# Designing an antibody Fv against an archaeal flavodoxin-like protein

The target is a flavodoxin-like domain-containing protein from Archaea.

Target sequence: MRVAIVVTSEALDGAAKALAEGVGAVGERAERAEEPGDYELVFLGFETKPLKKDARLEALIERADWTGKKVALFCVHSGKAKREETERIVTRLTEKGARVINALNLEKSGGLLGIGGKLGEQEIFRARGFGERTVRNVKGVRIHAGTEKRDRIKGYAKK

Starting Fv, numbered sequentially along each chain: VH: QVQLVQSGAEVKKPGSSVKVSCKASGGTFRNFYISWVRQAPGQGLEWMGGIFPRYGDTNYAQKFQGRVTITADESTSTAYMELSSLRSEDTAVYYCARLNFASGSIHFWGQGTLVTVSS VL: DIVMTQSPDSLAVSLGERATINCKSSQSLDLVPGKISFLAWYQQKPGQPPKLLIYWASTRASGVPDRFSGSGSGTDFTLTISSLQAEDVAVYYCQQDKNFTITFGQGTKVEIK

The two are predicted to dock like this:
């Protein structure tokens, strides 16, 4: 499976590194990339800011080819930026042909009212787990997925 | 205009296999997420699996795992579904369908292929 | 596996009256609660393939008449035909694709009373 990590803010660099380690823990390799390219699964990391639009994120969403990509979001919120911005991004990526399969919201600590803070060890650990769980779920669904009429689930076969 | 045209009806004996073709037109085939759905007489819809030719990615319903093989040939813009070890309860109309990847909904259906399994 | 259960199994409605079909999933189908759910509705007439009516629980597909509407979120969804017409006699199916494995409801047959 080809996995990319694309970040539009340096605030996510520590989380991206830990996320890549989590992906590695389940036998896959995540590559840092500037664009979604030909990757099947893209972890897209960004920072939401109360008064500033992320121009790189907007250009990436609008100009890259998102057709048939699985996307997992990991974002950090500065100040009072909210779920609404994440939902807007999910909606727009969906309109561009992606399937958003997971999202992680990270919190900075320190600074004044959350402004200027850093991701702490707990949030870095959450990013690692996010990478691991997301890849495991994609692989598990492909191998053990079953469709039965009305509650008919039978023993699973390994591929 | 997207069109999905399937191969014709088949009559098969129990224990044999069937391979149904689905020729796609009206778009870029490698970007078509193709699913296969069957319907036994008087029964509901049953998803069998699908393929995304762009990544060679296949997914099968657990009920059919080990009996169904879904493939795609980009050079002819044709998807195939092969069902082995046929039984009488496999008698059904088999549809190919183009799935919208983002929503998981099926926007285009083939005309259906009747496969009859009888001794 | 996500089990999809429709109710009723059959429904007789007078011409011009409202028809309501319910669909319940065994797990939440939401990606964005209240906006994006992996739930679709289909109409199937005898001898024809199914036809998409609604996707994302409430978005009408192109060319589908305004009398068809979808609503709901989480595990509970509804298809409404606001004024039943003769051409709406069909079997209706709900369908989910939350986890890349598709399942359908058992179907609801709609007839004119």
């Amino acid at each position: 499976m080809r996995v990319a990590i694309v970040v539009t803010s340096e605030a996510l660099d520590g989380a991206a590194k830990a996320l890549a380690e989590g992906v590695g823990a389940v036998g896959e390799r995540a590559e840092r990339a500037e664009e979604p390219g030909d990757y099947e699964l893209v972890f897209l990391g960004f920072e939401t800011k109360p008064l500033k639009k992320d121009a790189r994120l907007e250009a990436l969403i609008e100009r890259a080819d998102w057709t048939g990509k699985k996307v997992a979001l990991f974002c950090v919120h500065s100040g009072k930026a909210k779920r609404e911005e994440t939902e807007r991004i999910v909606t727009r990526l969906t309109e561009k042909g992606a399937r958003v399969i997971n999202a992680l919201n990270l919190e900075k600590s320190g600074g004044l009212l959350g402004i200027g803070g850093k991701l702490g060890e707990q949030e870095i650990f959450r990013a690692r787990g996010f990478g691991e769980r997301t890849v495991r779920n994609v692989k598990g669904v492909r191998i053990h997925a079953g469709t039965e009429k009305r509650d008919r689930i039978k023993g699973y076969a390994k591929k | 205009q997207v069109q999905l045209v399937q191969s014709g009806a088949e009559v098969k004996k129990p224990g044999s296999s069937v391979k149904v073709s689905c020729k796609a037109s009206g778009g870029t085939f490698r970007n078509f997420y193709i699913s296969w759905v069957r319907q036994a007489p008087g029964q509901g819809l049953e998803w069998m699996g699908g393929i995304f030719p762009r990544y060679g990615d296949t997914n099968y319903a657990q009920k059919f795992q080990g009996r169904v093989t879904i493939t795609a040939d980009e050079s002819t813009s044709t998807a195939y579904m092969e069902l082995s070890s046929l039984r009488s309860e496999d008698t059904a109309v088999y549809y190919c369908a183009r799935l919208n990847f983002a929503s998981g909904s099926i926007h285009f259906w083939g005309q259906g292929t009747l496969v009859t399994v009888s001794s | 596996d996500i089990v999809m259960t429709q109710s009723p199994d059959s429904l007789a409605v007078s011409l011009g009256e409202r028809a309501t079909i319910n669909c319940k999933s065994s797990q939440s189908l939401d990606l964005v609660p209240g906006k994006i759910s992996f739930l679709a509705w289909y109409q199937q007439k005898p001898g024809q393939p199914p036809k998409l009516l609604i996707y994302w629980a409430s978005t009408r597909a192109s060319g589908v008449p305004d009398r068809f509407s979808g609503s709901g979120s989480g595990t509970d969804f509804t298809l409404t035909i606001s004024s039943l017409q003769a051409e709406d006699v069909a079997v209706y199916y709900c369908q989910q694709d939350k986890n890349f494995t598709i399942t359908f409801g058992q179907g609801t047959k709609v007839e004119i009373k």

All structures and binding outcomes here are computed predictions, untested by experiment.

## 1. Light-chain F100R/I102W

Light-chain Phe100 rests against target Lys70, Arg99 and Ile101, while light-chain Ile102 has no steady contact. What happens when they become arginine and tryptophan?

Prediction: The mutant ranks far worse than the starting design and cannot be placed reliably on the target. Arginine may be repelled by target Lys70 and Arg99, although either substitution could be responsible.

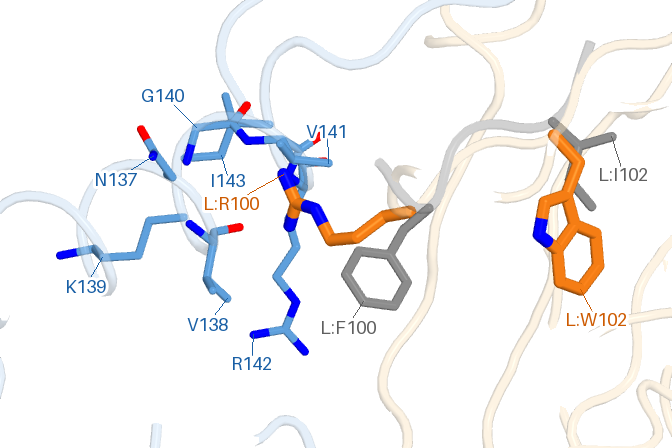
Light-chain F100R/I102W is laid onto the earlier pose, with old side chains gray, new ones orange and target residues, including Val141 and Arg142, blue. Only one of the repeated predictions is pictured each time, with dashes for its possible hydrogen bonds; the text follows the consensus of the predictions, so the two can differ.

## 2. Light-chain F100W

Suppose light-chain Phe100 alone changes, to tryptophan. How does a larger aromatic fare against target Lys70, Arg99 and Ile101?

Prediction: It is predicted to bind far worse, with no dependable pose. Tryptophan adds no charge, so the site probably selects for size and shape.

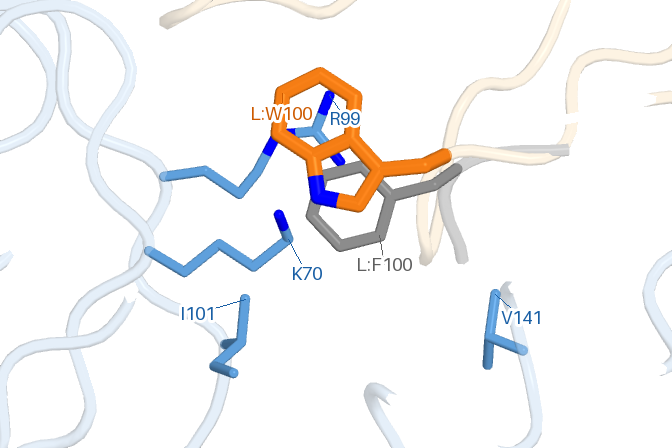
Light-chain F100W is overlaid on the earlier pose beside target Lys70, Arg99 and Ile101.

## 3. Heavy-chain S103T

Heavy-chain Ser103, in CDR-H3, only grazes target Arg99. What does threonine's extra methyl group do?

Prediction: This mutant ranks better and becomes the running best. Threonine still only grazes Arg99, while the pose shifts and light-chain Leu31 and Val32 leave target Val90. The contacts do not explain the gain; perhaps the branched side chain steadies the loop.

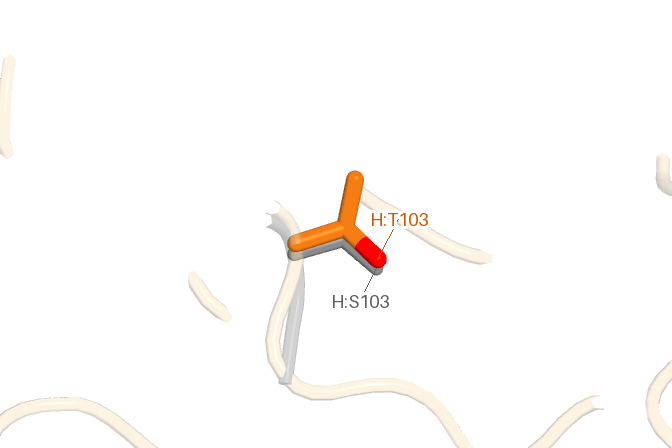
Heavy-chain S103T is shown with the old binder laid onto the new pose and no target residue near enough to draw.

## 4. Heavy-chain G56W/D57F

In CDR-H2, heavy-chain Gly56 has no steady contact. Its neighbor Asp57 forms salt bridges with target Lys70 and Arg142, but sits near the like-charged Glu40. What if both become aromatic?

Prediction: The pair ranks far worse than the running best, and no trustworthy complex emerges. Losing the salt bridges is a plausible cause, though this mutant cannot separate the substitutions.

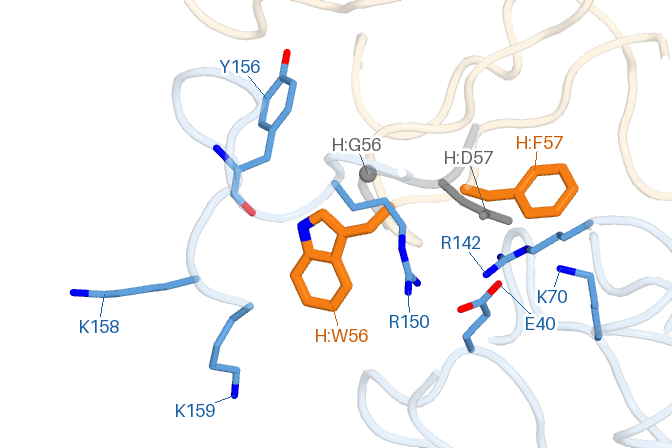
Heavy-chain G56W/D57F is overlaid on the earlier pose near target Glu40, Lys70 and Arg142.

## 5. Heavy-chain F101R

Heavy-chain Phe101, in CDR-H3, lies against target Gly68 and Arg99 and makes a backbone hydrogen bond to the latter. How does arginine compare?

Prediction: Arginine is predicted to bind far worse, leaving the pose uncertain. A flexible cation probably replaces a flat ring poorly on this positively charged patch.

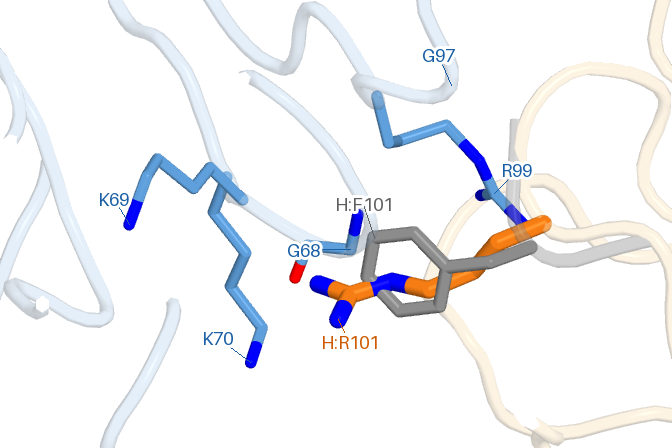
Heavy-chain F101R is set on the earlier pose among target Gly68, Lys69, Lys70 and Arg99.

## 6. Heavy-chain Y55W/D57N

Heavy-chain Tyr55 covers target Gly68 and hydrogen-bonds to Lys69 and the Thr67 backbone. Heavy-chain Asp57 pairs with target Lys70 and Arg142. What follows from a larger ring and a neutral amide?

Prediction: The mutant ranks worse. In a shifted pose, tryptophan merely skims the target loops around Glu40 and Gly68, and asparagine brushes Glu40. The lost hydrogen bonds, salt bridges or both likely account for the decline.

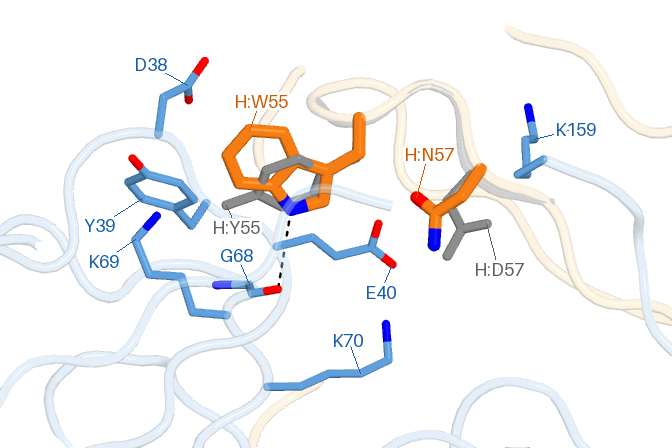
Heavy-chain Y55W/D57N appears near target Glu40, Gly68 and Lys69, with the old binder laid onto the new pose.

## 7. Heavy-chain G56Q / light-chain V32A

Heavy-chain Gly56 has no regular partner, whereas light-chain Val32, in CDR-L1, leans on target Glu87. What comes of enlarging the first and trimming the second?

Prediction: This design is predicted to bind worse. The pose moves, glutamine finds no steady contact, and alanine only brushes target Asn102 and Ala103. Lost packing on Glu87 may contribute, but neither substitution is tested alone.

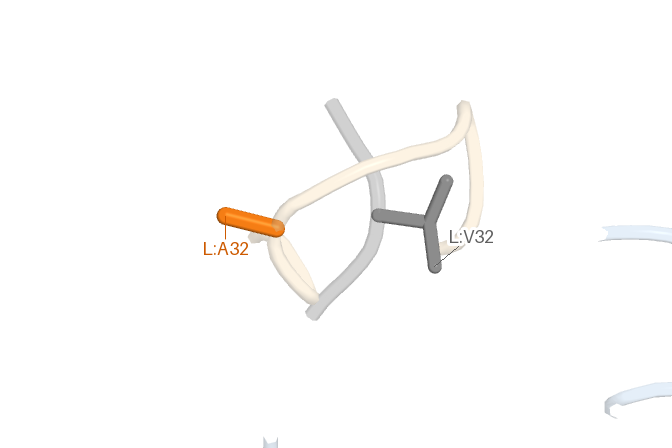
Light-chain V32A is shown with the old binder laid onto the new pose and no target residue within drawing range.

## 8. Heavy-chain I51V

Heavy-chain Ile51 makes no lasting contact with the target. Does shortening it to valine matter?

Prediction: It ranks about the same and is not kept. Valine also lacks a steady contact, though a shifted pose adds some packing elsewhere. This position seems to tolerate a small hydrophobic change.

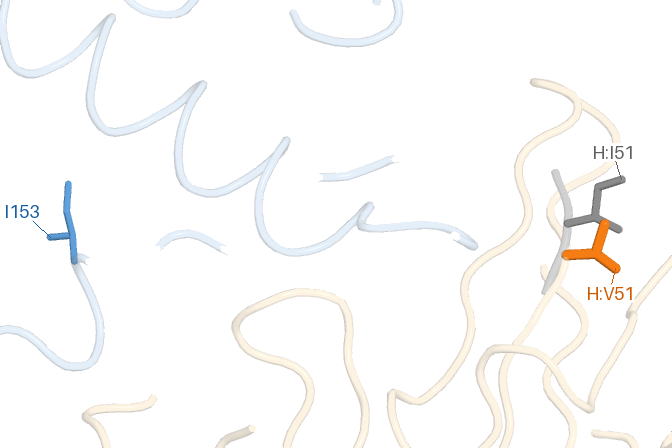
Heavy-chain I51V is shown with target Ile153.

## 9. Light-chain V32M/D97E

Light-chain Val32 meets target Glu87, and light-chain Asp97, in CDR-L3, holds target Arg99 through a salt bridge and a backbone hydrogen bond. What if each grows longer but keeps its character?

Prediction: The result ranks far worse, with no reliable placement. Glutamate might disturb the geometry around Arg99 despite retaining the charge, but methionine could also be at fault.

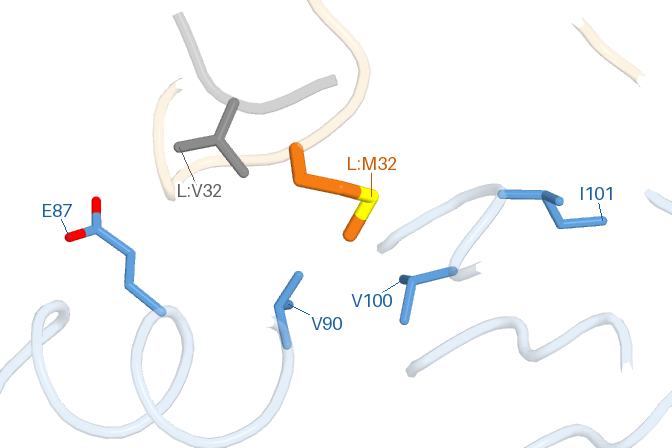
Light-chain V32M is overlaid on the earlier pose near target Glu87, Val90 and Val100.

## 10. Heavy-chain T103S / light-chain L31K

Heavy-chain Thr103 grazes target Arg99, and light-chain Leu31 nestles against target Val100 and Ile101. How does restoring serine while swapping leucine for lysine play out?

Prediction: The mutant is predicted to bind worse. Lysine lies on target Val90 and hydrogen-bonds to Thr94, while the shifted pose costs heavy-chain Ala102 its backbone hydrogen bond to target Arg99. Undoing the gain of mutant 3 probably contributes, so lysine's share is unclear.

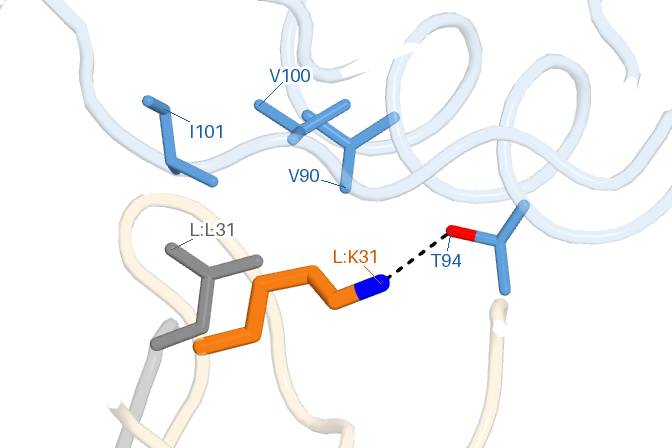
Light-chain L31K is shown with target Val90, Thr94, Val100 and Ile101.

## 11. Light-chain D97G

Return to light-chain Asp97 and its salt bridge with target Arg99. What happens with glycine as the only substitution?

Prediction: Glycine ranks far worse and yields no convincing pose. This points to the salt bridge as an anchor, although extra loop flexibility may also matter.

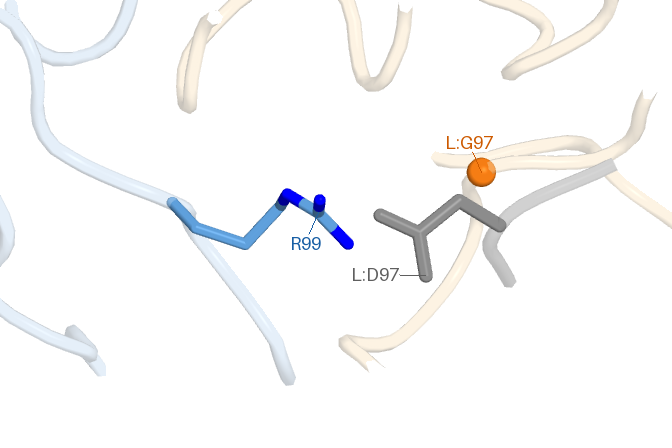
Light-chain D97G is set on the earlier pose beside target Arg99.

## 12. Heavy-chain F101D

Heavy-chain Phe101 contacts target Gly68 and Arg99 in a positively charged neighborhood. How does a negative side chain do there?

Prediction: Aspartate is predicted to bind far worse, and the binding mode is unresolved. Since both charges fare badly, the ring's broad nonpolar surface is probably what counts.

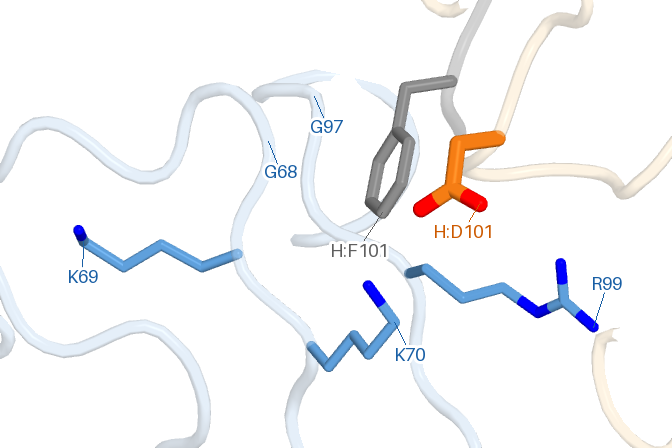
Heavy-chain F101D is shown with target Gly68, Lys69, Lys70 and Arg99.

## 13. Heavy-chain R54K

Heavy-chain Arg54 forms a salt bridge with target Asp65. What changes with lysine?

Prediction: The mutant ranks roughly level with the running best, which keeps arginine. In a shifted pose, lysine preserves the bridge and hydrogen-bonds to the target Thr67 backbone. Either cation appears to serve.

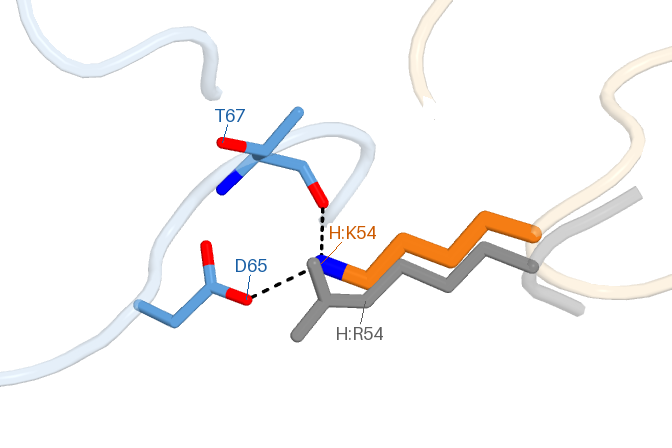
Heavy-chain R54K is shown with target Asp65 and Thr67.

## 14. Heavy-chain R54N/N59M

Heavy-chain Arg54 pairs with target Asp65, while heavy-chain Asn59 scarcely reaches target Val141. What do asparagine and methionine bring in their places?

Prediction: Together they rank worse. The pose shifts and methionine settles against target Val141 and Ala145, but heavy-chain Asn54 has no steady partner. The added packing seemingly fails to repay the lost salt bridge, though the effects are not isolated.

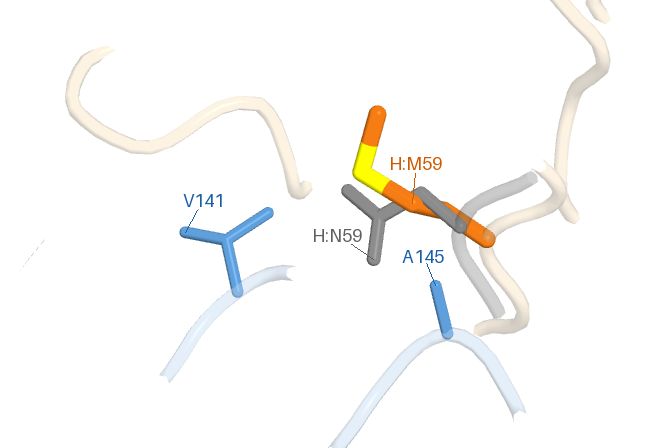
Heavy-chain N59M is shown with target Val141 and Ala145.

## 15. Heavy-chain F52R

Heavy-chain Phe52 sits against target Gly68. What does exchanging its ring for arginine do?

Prediction: It is predicted to bind far worse. Arginine gains a salt bridge with target Glu40 and a hydrogen bond to the Gly68 backbone, but lies near Lys70. As the pose shifts, heavy-chain Tyr55 loses its hold on target Thr67 and Gly68. Repulsion and lost packing likely outweigh the new polar contacts.

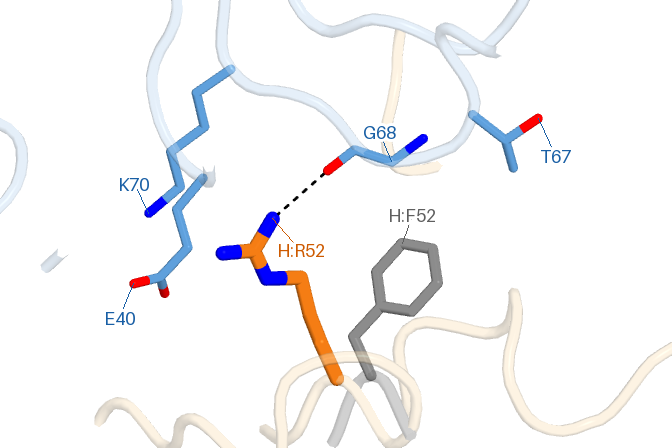
Heavy-chain F52R is shown with target Glu40, Thr67, Gly68 and Lys70.

## 16. Heavy-chain P53F/G56W

Neither heavy-chain Pro53 nor Gly56 touches the target consistently. What if both carry large aromatic rings?

Prediction: The mutant ranks better and becomes the running best. Neither ring makes a steady contact, but the pose shifts. Heavy-chain Arg54 now hydrogen-bonds to the target Thr67 backbone, heavy-chain Tyr55 switches from that backbone to target Gly68's, and heavy-chain Phe101 reaches target Lys69. Replacing proline and glycine may reshape CDR-H2, though neither substitution can claim the credit alone. Tryptophan's acceptance here also casts suspicion on D57F in mutant 4.

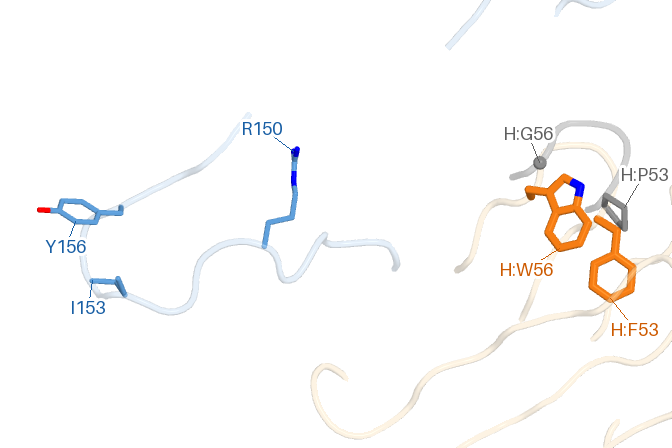
Heavy-chain P53F/G56W is shown with target Arg150, Ile153 and Tyr156.

## What does this target want?

The best design overall carries heavy-chain P53F/G56W/S103T. It ranks far better than the start, and its predicted interface is moderately confident.

Final sequence: VH: QVQLVQSGAEVKKPGSSVKVSCKASGGTFRNFYISWVRQAPGQGLEWMGGIFFRYWDTNYAQKFQGRVTITADESTSTAYMELSSLRSEDTAVYYCARLNFATGSIHFWGQGTLVTVSS VL: DIVMTQSPDSLAVSLGERATINCKSSQSLDLVPGKISFLAWYQQKPGQPPKLLIYWASTRASGVPDRFSGSGSGTDFTLTISSLQAEDVAVYYCQQDKNFTITFGQGTKVEIK

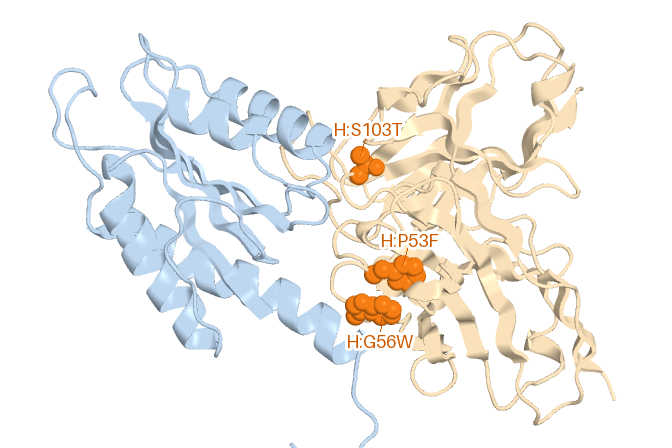
The final complex shows the target in pale blue and the binder in pale orange, with the heavy-chain P53F/G56W/S103T side chains as orange spheres.

The predictions favor phenylalanine at heavy-chain 52 and 101 and light-chain 100, covering the target surface around Gly68, Lys70 and Arg99. Around these rings they favor matched charges: light-chain Asp97 for target Arg99, arginine or lysine at heavy-chain 54 for target Asp65, and probably heavy-chain Asp57 for target Arg142. Paired substitutions lend more tentative support to heavy-chain Tyr55 and light-chain Leu31 and Val32.

They disfavor replacing the central rings with charged side chains, enlarging light-chain Phe100 to tryptophan, or giving up the anchoring salt bridges. The predicted gains come from heavy-chain loop positions with little direct contact, with threonine at 103 and aromatics at 53 and 56 together, perhaps by positioning the neighbors that carry the interface.